# A helical minibinder on the strands and loops of PaaI

The binder covers a patch of β-strands on the bacterial hydroxyphenylacetyl-CoA thioesterase PaaI, where hydrophobic side chains lie among asparagines, along with neighboring loops rich in positive charge. Helices 2 and 3 of the 78-residue binder face this surface. Every structure and outcome here is computed, so effects on binding are plausible estimates that have not been measured.

Target sequence: MSDEHVTLSGELKEWLLNDPFPRLLGVEIVELKPGYSRVRLKVTEQMTNIHGITHGGVIFTVADVAFGTASNSRGVPAVGINMNISYLKKSTPGDELVATAREENLTRHTGLYRITVENQRGELVAVASGLVYRQNRQKET

Starting binder: GIHAEAERLIALVPQVPDGEAEAAFDEAMESLFRTLVAIVNDPNLSRREKRQHFARLDELAEELFAAEDAVDARIANQ

A model of the two together, with the target as the first chain:
Amino acid sequence: MSDEHVTLSGELKEWLLNDPFPRLLGVEIVELKPGYSRVRLKVTEQMTNIHGITHGGVIFTVADVAFGTASNSRGVPAVGINMNISYLKKSTPGDELVATAREENLTRHTGLYRITVENQRGELVAVASGLVYRQNRQKET
Amino acid sequence: GIHAEAERLIALVPQVPDGEAEAAFDEAMESLFRTLVAIVNDPNLSRREKRQHFARLDELAEELFAAEDAVDARIANQ
């Protein structure tokens, strides 16, 4: 068996559960490894914009959860500084959106992440990049 | 250069009066965040150049923390 299942750490699980907005949307962590996260969300009828397609905020949220869990997966608290997102394909209720965040660069105080959002057919719905500041300071009082 | 504002503000941190030190530190830290955003969004920087700039920013963050430590030691000597 070559499948490896990364057990969600208790700390990251508590972090997600204490975040009411992703929880309200039903965001689910599929896989979590150092510098990598995969999350999913089922689009409901309540998640549409005025045009009847999936609200860009929903797509952003699933990308942002992937970004936040990936960037915090190494045990150094990381705060998001910048997110750029491009919406590439319309999504509609009934879609399953899967966001994957991959670490592109990591330094003592910075982290850069590439996020893709795909639908259930593997089509690219959005791409994003996210920048964190890493709170990697050791100061004694 | 893209780091010039942060470099200037970091250099000022140990120069301000003790009562202004926290504000000077905060302003320098905010400049580091602005620099990070400028680096990541600069269309003229390659991935390699961005990595070099992130590495430089790490150095500046460490300089800022060292400046804060020096100020803290100065204040503690009151």

Each round alters the working design, the best-ranked sequence so far. All residues named with numbers above 78 belong to the target, and the rest to the binder.

## Along helix 3

Problem: A61 rests against target H109. What does A61F do?

Solution: It ranks better and becomes the working design. F61 keeps H109 and reaches Y133, while binder L36 gains contact with I81. The ring probably fills space that alanine leaves empty.

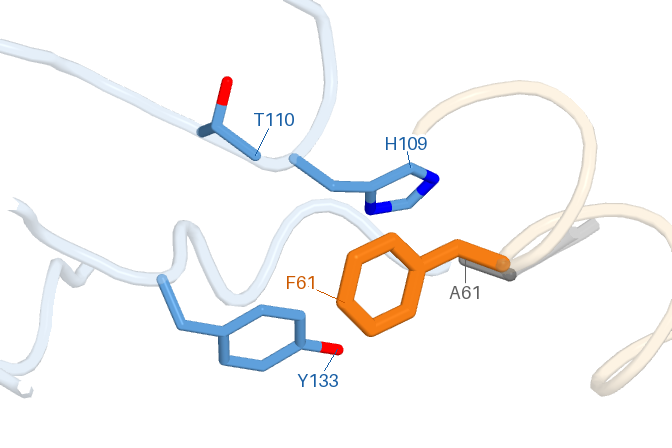
A61F beside target H109, T110 and Y133, with the old side chain gray, the new one orange and target residues blue. In every panel, a dashed line is a polar contact in that particular model; only those that persist from model to model count as bonds in the text.

Problem: F54 grazes target N105, T107, T110, L112 and L131. How does F54S fare?

Solution: It is predicted to bind far worse. Serine stays near the three polar residues but loses both leucines, suggesting that even light hydrophobic cover matters here.

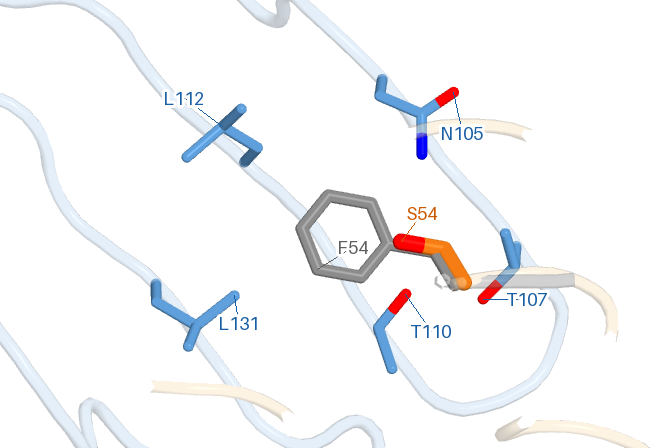
F54S with target N105, T107, T110, L112 and L131.

Problem: D69 forms salt bridges with target R137 and K139. What follows from D69W?

Solution: The ranking hardly moves, and D69 stays. Tryptophan finds no lasting target contact, while binder M29 meets Y133. The salt bridges may be dispensable, perhaps because water competes for these charges.

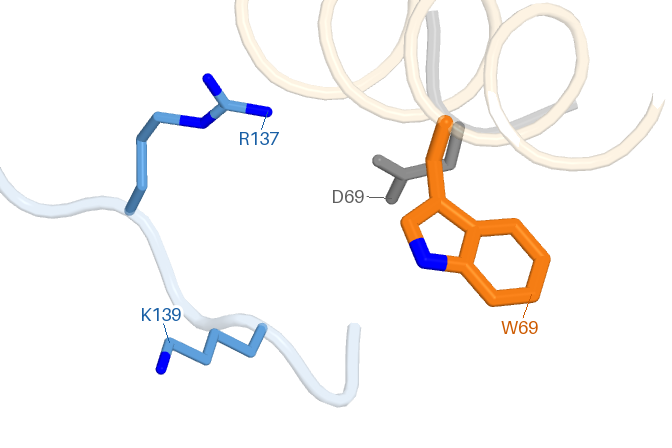
D69W with target R137 and K139.

Problem: F65 lies against target H109 and R137. What happens with F65Q?

Solution: This variant ranks worse. Glutamine retains R137 but loses H109, and M29 again meets Y133. An aromatic ring probably covers the histidine better than a flexible amide does.

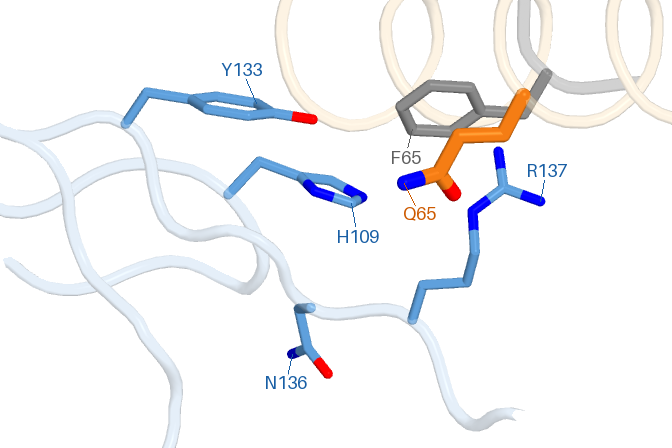
F65Q with target H109, Y133, N136 and R137.

## Helix 2 and the acidic end of helix 3

Problem: F33 touches target I81 and Y133, and E68 pairs with R137. How does F33Y+E68L compare?

Solution: It ranks far worse, and the binder cannot be placed reliably. Burying a hydroxyl or losing a salt bridge could be responsible, but the two effects cannot be separated.

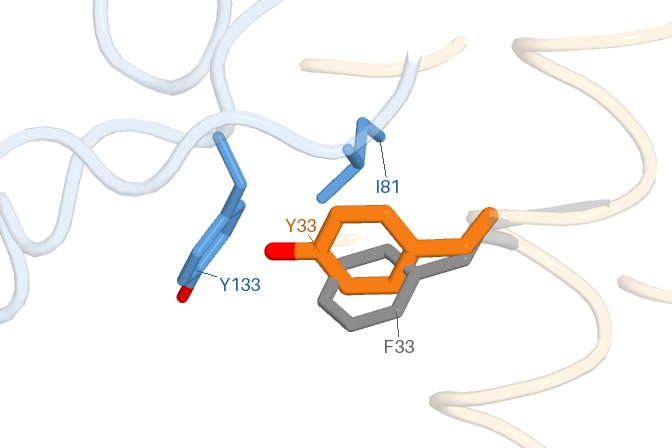
F33Y with target I81 and Y133, the variant superimposed on the earlier design's pose.

Problem: F33 sits on target I81 and Y133, while D72 bridges to K139. What about F33L+D72E?

Solution: Predicted binding is about the same, and neither substitution is kept. L33 holds only Y133, binder V37 picks up I81, and E72 preserves the salt bridge.

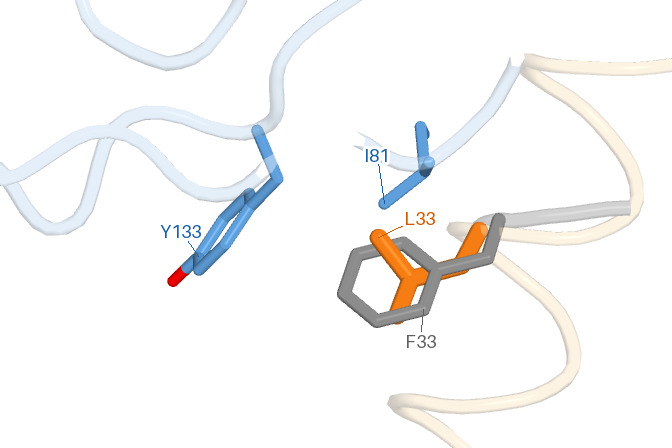
F33L, from the paired substitution, with target I81 and Y133.

Problem: What does F33L do alone at that contact with target I81 and Y133?

Solution: It too ranks level with the working design, so F33 remains. Again L33 keeps Y133 and V37 takes over I81, which may compensate for the smaller side chain.

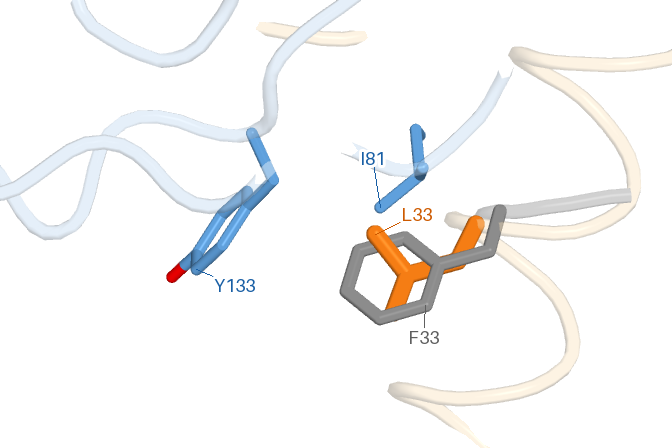
F33L with target I81 and Y133.

Problem: N41 hydrogen-bonds to target N84. Where does N41Y rank?

Solution: It ranks worse. Tyrosine leans on N84 and hydrogen-bonds to N82 and S129 instead. Binder F54 replaces R51 against N105, and M29 meets Y133. The new contacts apparently do not repay the loss of the compact amide pairing.

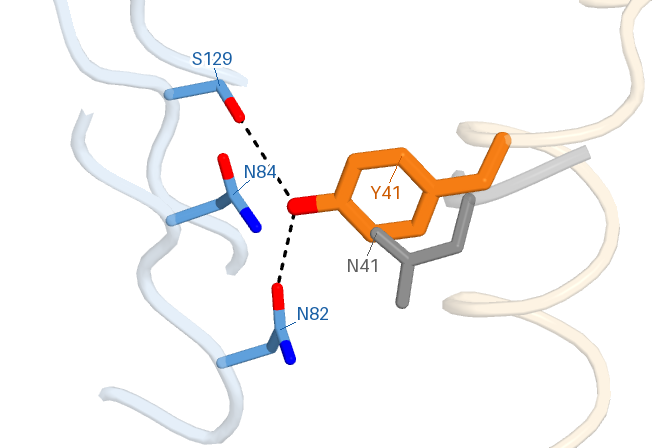
N41Y with target N82, N84 and S129.

Problem: L36 contacts target I81 and T110. What is the effect of L36G?

Solution: The variant is predicted to bind better, so L36G joins A61F in the working design. Glycine only brushes L131, and M29 gains Y133, as it also does in rounds that bring no improvement. Contacts alone do not explain the result. Although glycine usually destabilizes helices, removing bulk may let this one settle more comfortably on the strands.

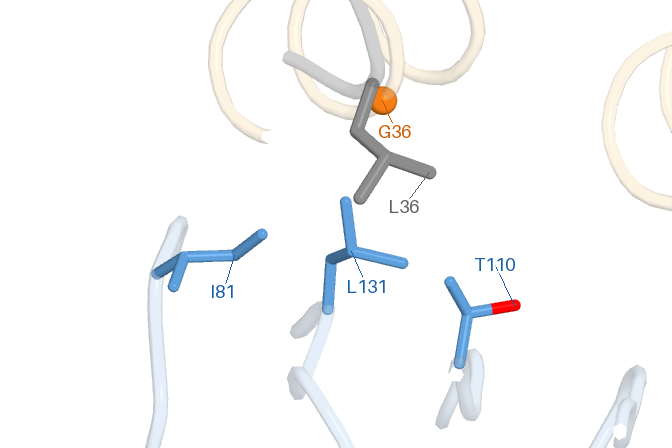
L36G with target I81, T110 and L131.

Problem: V37 touches target N82, and V40 touches L131. What comes of V37L+V40Y?

Solution: The pair ranks far worse. L37 adds I81, while Y40 spreads across the strands and hydrogen-bonds to N84, S129 and G130. Despite these contacts, the added bulk may crowd the interface. This round cannot assign the loss to either substitution.

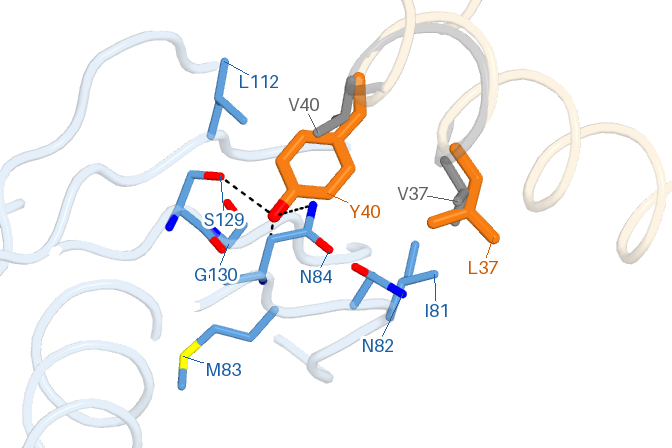
V37L+V40Y with target I81, N82, N84, L112, S129 and G130.

## The start of helix 3 and the hydrophobic patch

Problem: R47 forms a salt bridge with target E104, and L57 skims T110. How does R47K+L57N fare?

Solution: Predicted binding is worse. Neither new residue keeps a consistent target contact. Lysine may reach E104 less well than arginine, and asparagine may weaken the helix, but neither is tested alone.

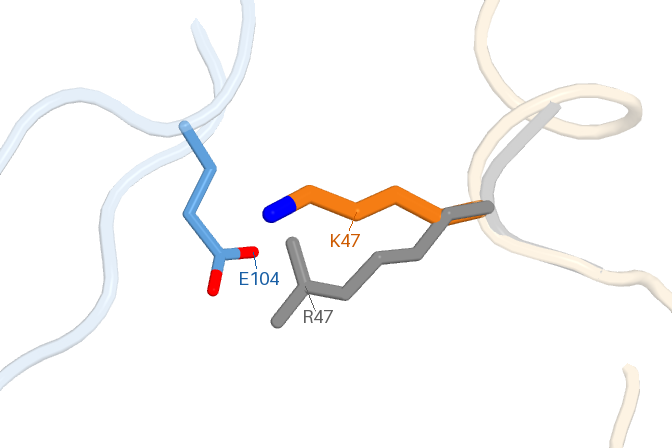
R47K with target E104.

Problem: F33 contacts target I81 and Y133, and F54 now rests on L131. What does F33L+F54L do?

Solution: It ranks better, and both substitutions enter the working design. L33 keeps Y133, while L54 lightly touches N105, T107, T110, L112 and L131. Unlike serine, leucine at 54 may ease crowding while preserving hydrophobic cover. F33L is neutral alone, but that comparison precedes L36G, so the credit belongs to the pair.

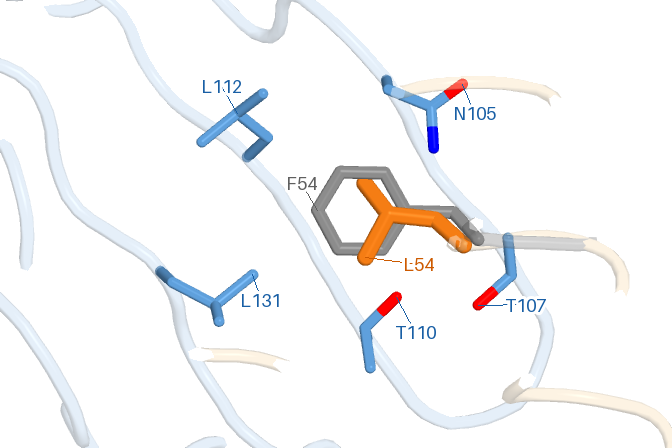
F54L with target N105, T107, T110, L112 and L131.

Problem: V40 now nestles against target L112 and L131. What happens with V40Y alone?

Solution: It is predicted to bind far worse. Tyrosine keeps both leucines, adds N82 and hydrogen-bonds to S129 and G130. Both variants carrying Y40 drop sharply, which suggests that the site has too little room for the ring.

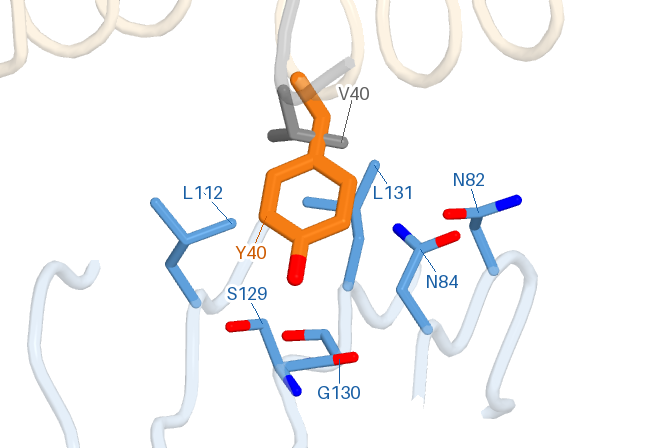
V40Y with target N82, N84, L112, S129, G130 and L131.

Problem: G36 only just reaches target L131. How does G36L compare in the present working design?

Solution: Restoring leucine ranks far worse, although it contacts I81, T110 and L131. This agrees with the earlier round at this position and supports the inference that bulk here hinders the fit.

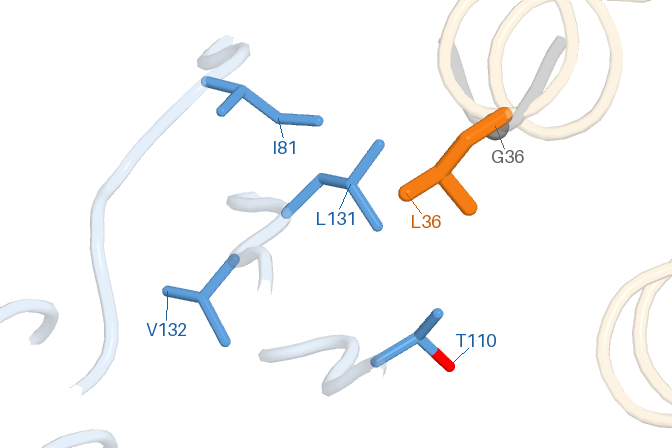
G36L with target I81, T110, L131 and V132.

## Polar contacts around the patch

Problem: M29 lies on target Y133, and N41 hydrogen-bonds to N84. What follows from M29V+N41L?

Solution: The variant ranks worse. V29 loses Y133, and L41 merely grazes N82 and N84, with a side chain that cannot hydrogen-bond. Either loss could matter, though N41Y also gives up the N84 bond and ranks worse.

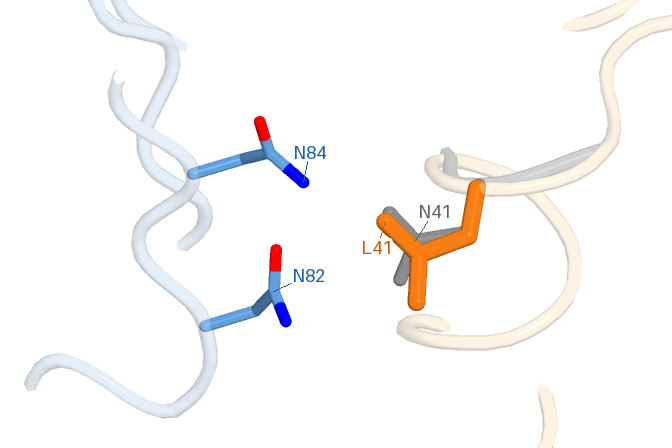
N41L with target N82 and N84.

Problem: E62 presses against target R108 and H109, forming a salt bridge and a hydrogen bond, respectively. What does E62D change?

Solution: The ranking is essentially unchanged, and E62 stays. Aspartate keeps both polar links without the close packing, and binder R51 loses N105. The acidic group seems to matter more than the chain length.

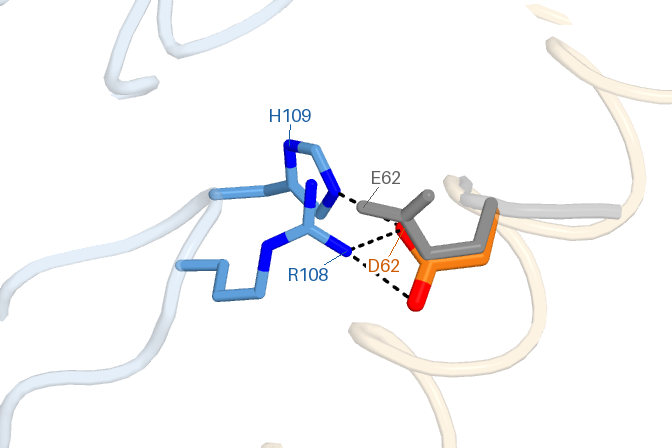
E62D with target R108 and H109.

## The whole interface

The best design carries F33L+L36G+F54L+A61F. It ranks far better than the start, and its interface is predicted with confidence.

Final binder: GIHAEAERLIALVPQVPDGEAEAAFDEAMESLLRTGVAIVNDPNLSRREKRQHLARLDELFEELFAAEDAVDARIANQ

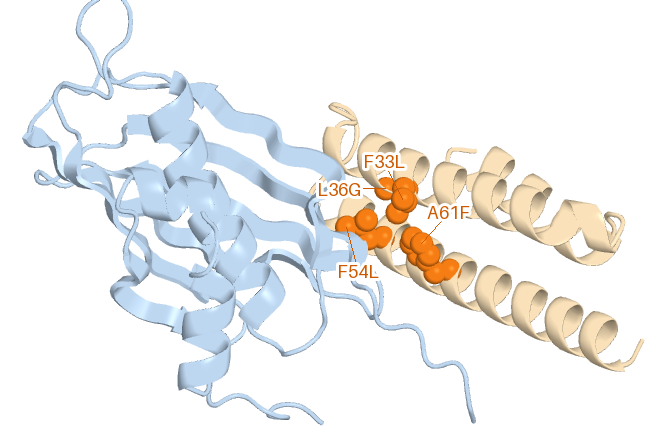
The final complex, with the target pale blue, the binder pale orange and side chains that differ from the start as orange spheres.

Over the target's strands, the predictions favor hydrophobic binder residues of modest size: leucines at 33 and 54, valines at 37 and 40, and no side chain at 36. M29 reaches target Y133. Aromatic rings are favored at 61, against target H109 and Y133, and at 65, against H109 and R137.

Around this core, the favored design pairs N41 with target N84, R47 with E104, and D58 with the T107–H109 loop, although D58 is never varied. Acids at 62, 68, 69 and 72 face target R108, R137 and K139. Either acid appears to serve at 62 and 72, and the charge at 69 seems optional.

The predictions argue against tyrosine at 40 or 41, leucine at 36, serine at 54 and glutamine at 65. On this surface they favor side chains that fit the available room, even when larger ones would make more contacts.